Side-chain swaps in a nanobody against translation initiation factor IF-1

The target is translation initiation factor IF-1 from Roseibacillus ishigakijimensis.

Target sequence: MPTEPIVTTATVTSERDERTVSLALRNGKITLGHLAKASLSLRPLLTPGTRVQVEMTSFDFEKARIVKVLED

Starting nanobody, numbered sequentially rather than by an antibody scheme: EVQLVESGGGLVQAGGSLRLSCAASGFTLSNYGTTWYRQAPGKEREWVAAITRSGRTNYADSVKGRFTISRDNSKNTVYLQMNSLKPEDTAVYYCNVVRTDYSGEIEEYWGQGTQVTVSS

All structures and binding effects described here are computed predictions, not measurements.

1. After the swaps R56M/I106F, how well does the nanobody bind? Probably far less well than the starting design, which remains the parent sequence. Before the swaps, binder R56 in CDR2 rests against target G49, and binder I106 in CDR3 lies against target S39 and L42. The variant has no reliable predicted placement on the target. Losing arginine's charged tip or crowding the interface with a phenyl ring could each be responsible.

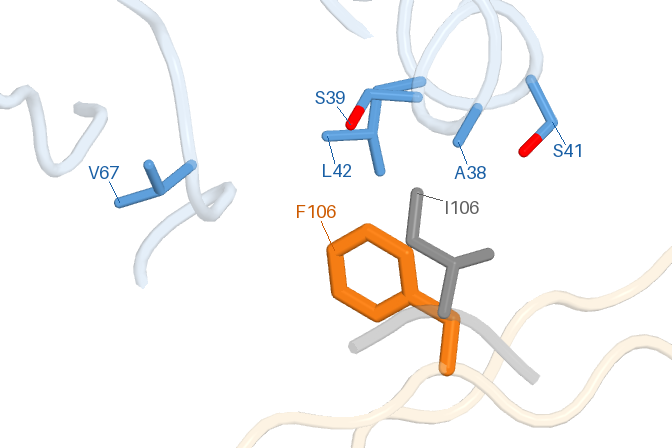
I106F overlaid on the parent pose near target S39 and L42, with the old side chain gray, the new one orange and target residues blue. Throughout, dashed lines are the polar contacts of just the one model drawn; some don't hold up in repeat predictions, and the text doesn't count them.

2. Does R53K/Y102E damage binding to the target? It doesn't; predicted binding improves, and this variant becomes the parent sequence. Binder K53 in CDR2 leans on target E71, as the arginine does. In CDR3, binder Y102 only grazes target K68, and E102 has no lasting contact. A negative charge near that lysine may help, but the contacts do not explain the gain.

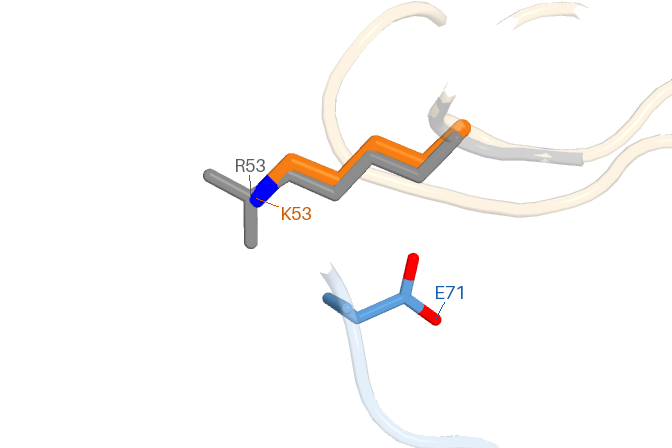
R53K beside target E71.

3. Is binding stronger or weaker with T35R? Much weaker, by prediction, so the swap is dropped. Binder T35 in CDR1 sits against P44, in a target helix, and with arginine there the complex cannot be modelled with confidence. A long, charged side chain is probably a poor substitute for a compact one beside the nonpolar proline ring.

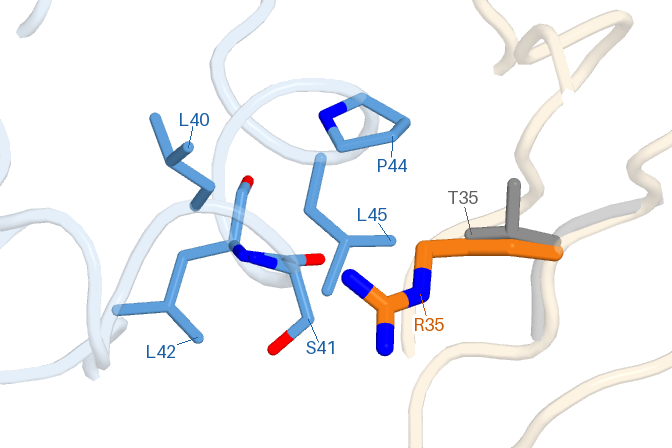
T35R overlaid on the parent pose near target S41, L42, P44 and L45.

4. What is the effect of T52V/I106P on binding? The predicted effect is strongly negative, and the parent sequence stays. Binder T52 in CDR2 normally meets target L45, while binder I106 covers target S39 and L42. The variant finds no dependable binding position. Valine keeps threonine's shape but lacks its hydroxyl, and proline restricts the CDR3 backbone, so either swap could be at fault.

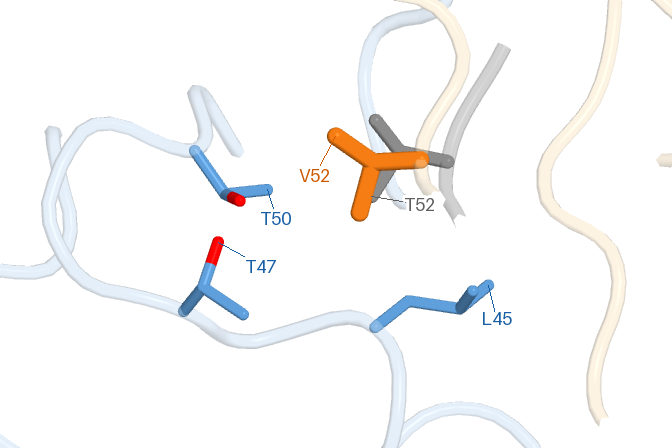
T52V near target L45, T47 and T50.

5. Does T52Y reduce affinity for the target? Yes, predicted affinity falls sharply, and the swap is not kept. The fit of binder T52 against target L45 gives way to an uncertain arrangement of the two proteins. Tyrosine has a hydroxyl too, but at the end of a large ring. Together with trial 4, this suggests a preference for a side chain that is both small and polar.

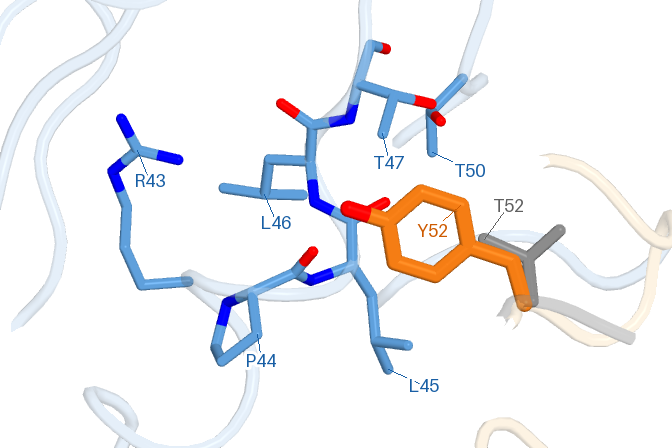
T52Y overlaid on the parent pose near target P44, L45, T47 and T50.

6. What happens when the binder carries T35S? Binding probably deteriorates a great deal, leaving the parent sequence unchanged. Serine keeps the hydroxyl of binder T35 but loses its methyl group, and no convincing complex emerges. Since both the larger arginine and the smaller serine fare badly, the contact with target P44 seems to depend on threonine's compact, branched shape.

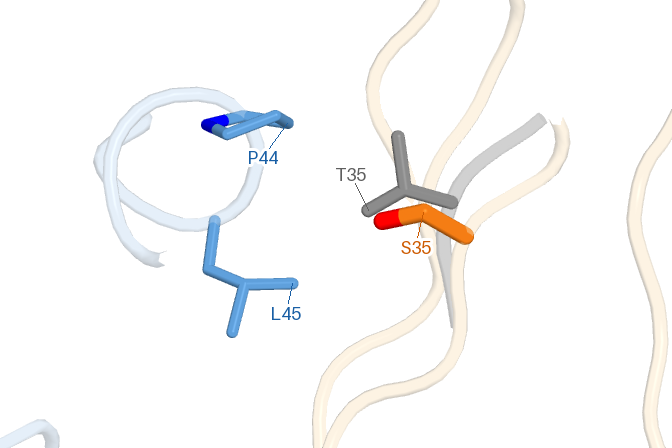
T35S beside target P44 and L45.

7. After T34S, how well does the nanobody bind? Probably better than before, and the swap joins the parent sequence. This CDR1 position only brushes target L45 with either side chain, and the differences appear elsewhere. Binder S54 now touches and hydrogen-bonds to target D72, binder V98 settles against target L42, and binder E108 loses its close packing with target S41. The smaller residue may act indirectly, letting neighboring loops seat differently.

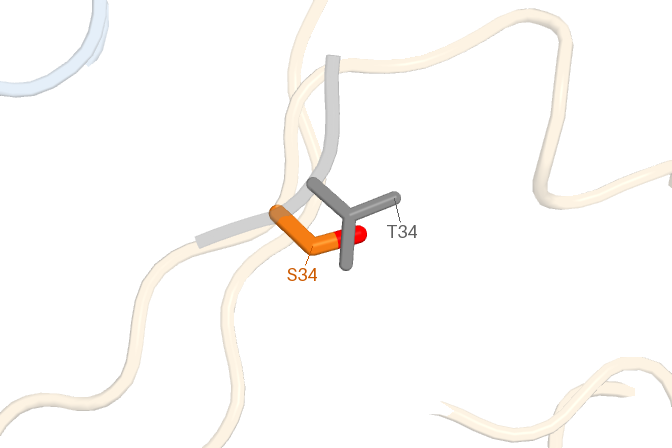
T34S, with no target residue near enough to be drawn.

8. Does T100W/E108Y damage binding? It does; predicted binding suffers badly, and neither swap is kept. In the parent's CDR3, T100 fits against target L42 and K68 and hydrogen-bonds to the backbone of target V69, while binder E108 hydrogen-bonds to target S41. The variant cannot be placed reliably. Large aromatic rings plausibly disrupt these polar contacts, though the share due to each is unknown.

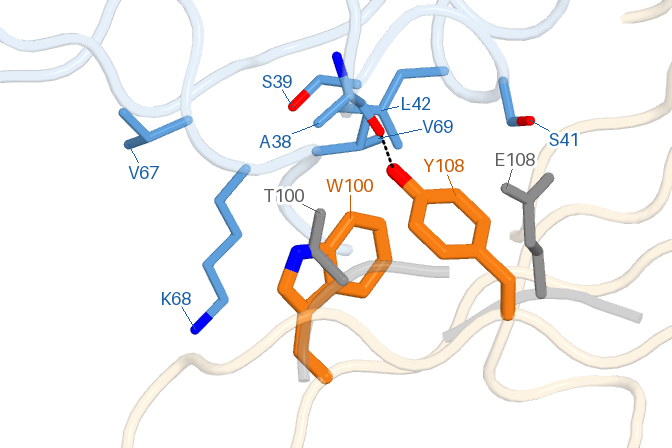
T100W/E108Y near target S41, L42, K68 and V69.

9. Is binding stronger or weaker with G104K? Neither; it is predicted to be about equal, so the parent sequence keeps glycine. Binder G104 in CDR3 hardly reaches target V67, whereas lysine lies against it and forms a salt bridge with target E55. However, the backbone hydrogen bond from binder E102 to target K68 disappears. The gain and loss may cancel, so a new salt bridge need not mean a better design.

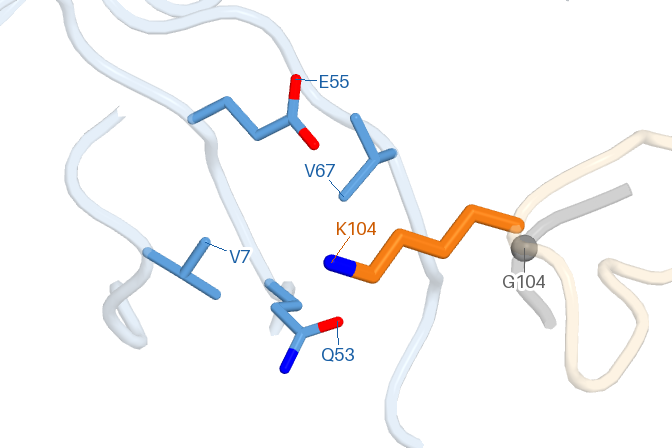
G104K near target E55 and V67.

10. What is the effect of K53R/D101L on binding? Neutral, according to the prediction, and the parent sequence stands. Binder R53 makes fuller contact with target E71 than K53, which by now only skims it. Binder position 101 in CDR3 grazes target K68 as either aspartate or leucine, and binder E102 gains a salt bridge with that lysine. These added contacts may be too exposed to water to contribute much.

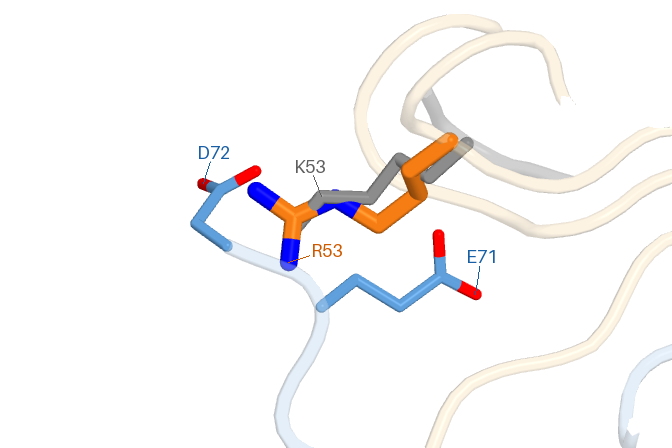
K53R beside target E71 and D72.

11. Does E108Q reduce affinity for the target? No, computed affinity increases, and the variant becomes the parent sequence. Binder Q108 in CDR3 hydrogen-bonds to target S41 just as glutamate does, but without the charge. Over in CDR2, binder T52 and R56 gain contact with target D72. A neutral amide is generally less costly to remove from water than a carboxylate, which may explain the advantage.

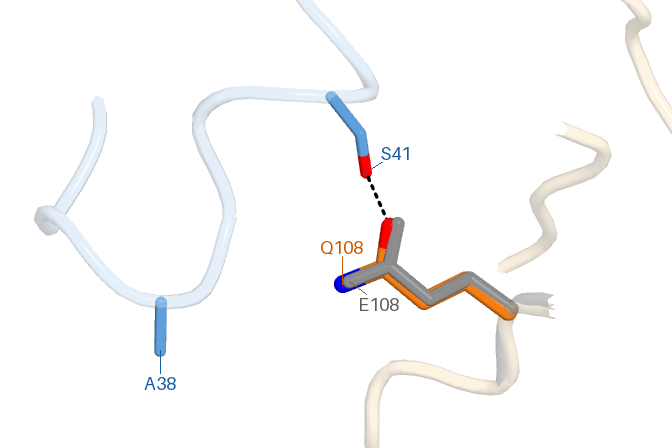
E108Q near target A38 and S41.

12. What happens when the binder carries K53R/S54G? Binding probably deteriorates, and the pair is dropped. Binder S54 in CDR2 holds target D72 through both backbone and side-chain hydrogen bonds, while binder K53 just brushes it. Neither replacement keeps a stable contact, and binder T52 and R56 also let go of target D72. Since K53R is tolerated in trial 10, losing the serine is the likelier cause, although S54G is not tested alone.

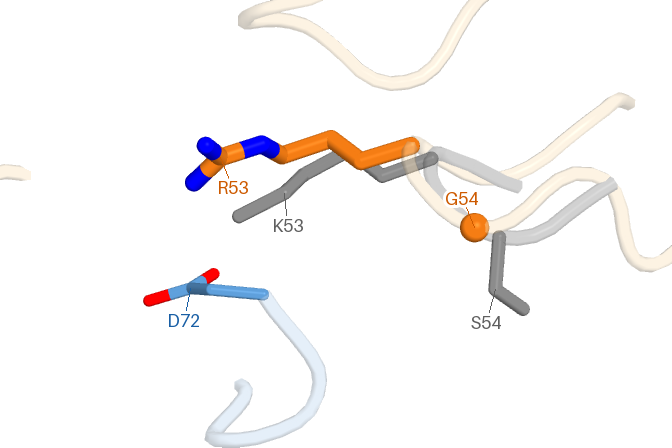
K53R/S54G near target D72.

13. After N58T/T100I, how well does the nanobody bind? Probably far less well, so the parent sequence is retained. Binder T58 in CDR2 still touches target T47 but lacks asparagine's hydrogen bonds to target E15 and the backbone of target P44. Binder I100 still meets target L42 and K68 but has no hydroxyl for the backbone of target V69. Binder R56 also loses target D72, and binder E102 loses its backbone bond to target K68. Packing alone seems insufficient to replace this polar network.

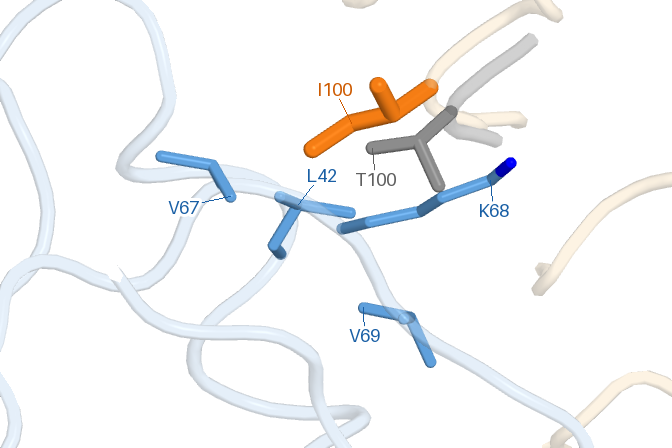
T100I near target L42, K68 and V69.

14. Does A50P/N96P damage binding? It does, severely in the prediction, and both swaps are discarded. Binder A50 in CDR2 nestles against target P44, while binder N96 in CDR3 makes only glancing contact with target S41. With the prolines, no trustworthy binding arrangement appears. Proline removes a backbone hydrogen-bond donor, so either swap could distort the structure supporting the loops.

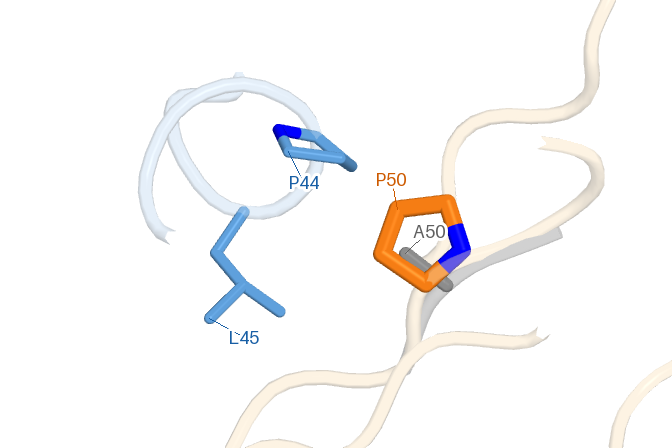
A50P overlaid on the parent pose beside target P44 and L45.

15. Is binding stronger or weaker with G33A/R56Y? It is expected to be much weaker, and the parent sequence stays. Binder A33 in CDR1 reaches target L45 better than glycine does. Binder Y56, however, loses arginine's hydrogen bonds to target T47 and the backbone of target P48, along with its contact with target D72. Binder T52 and S54 each lose a bond to target D72, while binder K53 and S54 gain backbone bonds to target E71. The new contacts apparently cannot compensate for the disturbed CDR2 network.

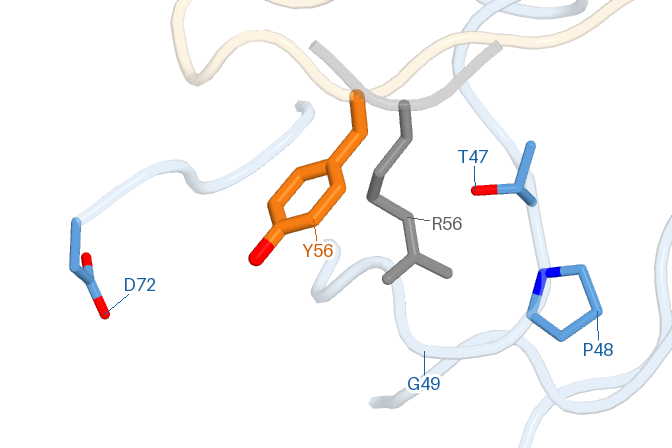
R56Y near target T47, P48, G49 and D72.

16. What is the effect of K53N/R56W on binding? Strongly negative, as modelled, so neither swap carries forward. Binder K53 only grazes target D72, whereas binder R56 engages target T47, P48 and D72. The variant's position on the target is unresolved. Every variant lacking R56 fares badly, suggesting that its long, hydrogen-bonding side chain matters, though each also carries a second swap.

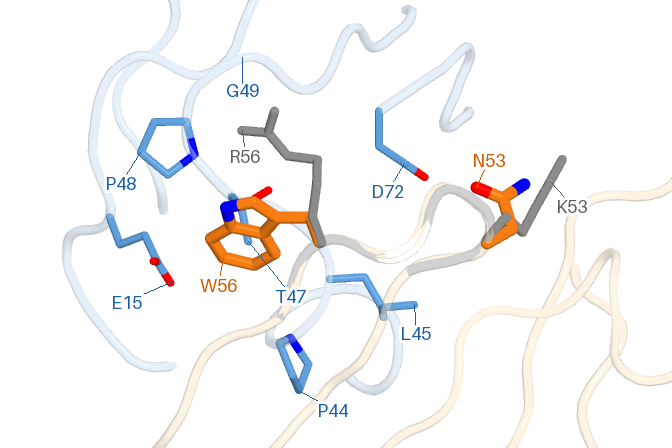
K53N/R56W overlaid on the parent pose near target T47, P48, G49 and D72.

17. Does E102D reduce affinity for the target? No, predicted affinity holds steady, and the parent sequence keeps glutamate. Either residue at this CDR3 position hydrogen-bonds to target K68 through its own backbone. Shortening the side chain while preserving its charge therefore probably changes little.

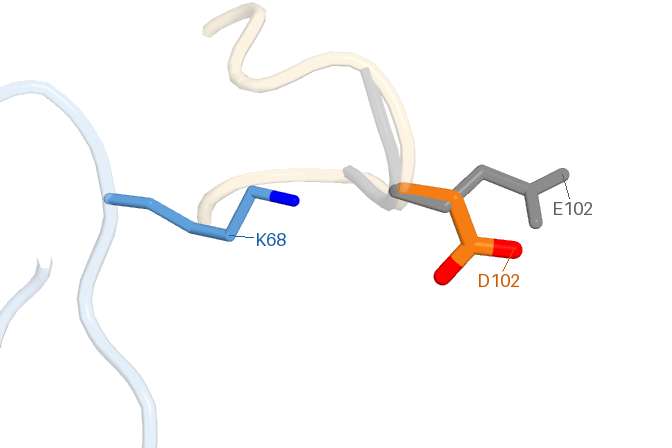
E102D beside target K68.

The best design overall comes from trial 11. It carries T34S/R53K/Y102E/E108Q and is predicted to bind far better than the starting nanobody, with a confidently modelled interface.

Final sequence: EVQLVESGGGLVQAGGSLRLSCAASGFTLSNYGSTWYRQAPGKEREWVAAITKSGRTNYADSVKGRFTISRDNSKNTVYLQMNSLKPEDTAVYYCNVVRTDESGEIEQYWGQGTQVTVSS

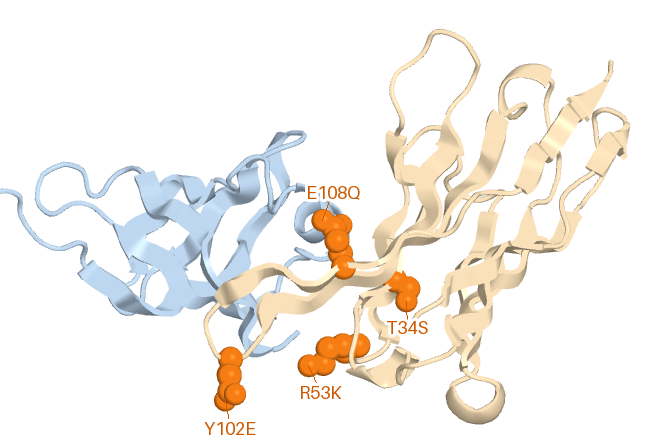
The final complex, with the target pale blue, the binder pale orange and side chains that differ from the start shown as orange spheres.

What does this target want from a binder? The predictions favor a close fit around target S41, L42, P44 and L45. Binder T35, framework W47 and A50 surround target P44, with threonine preferred at position 35 over serine or arginine. Binder V98, T100 and I106 supply branched side chains against target L42.

Around that patch, the predictions favor well-placed hydrogen bonds. In CDR2, these come from the small hydroxyl-bearing T52 and S54 at target D72, the long R56 at target T47 and P48, and the amide of N58 at target E15 and P44. In CDR3, T100 bonds to the backbone of target V69, and neutral Q108 suits target S41 better than glutamate. Serine is also favored at binder position 34, apparently indirectly.

The predictions argue against bulky residues at binder positions 35 and 52. With less certainty, because the swaps come in pairs, they also disfavor new prolines, aromatic rings at the main CDR3 contacts and removal of the hydrogen-bonding side chains. Binder positions 53, 101, 102 and 104 appear more tolerant, but the variants that gain salt bridges there show no predicted benefit.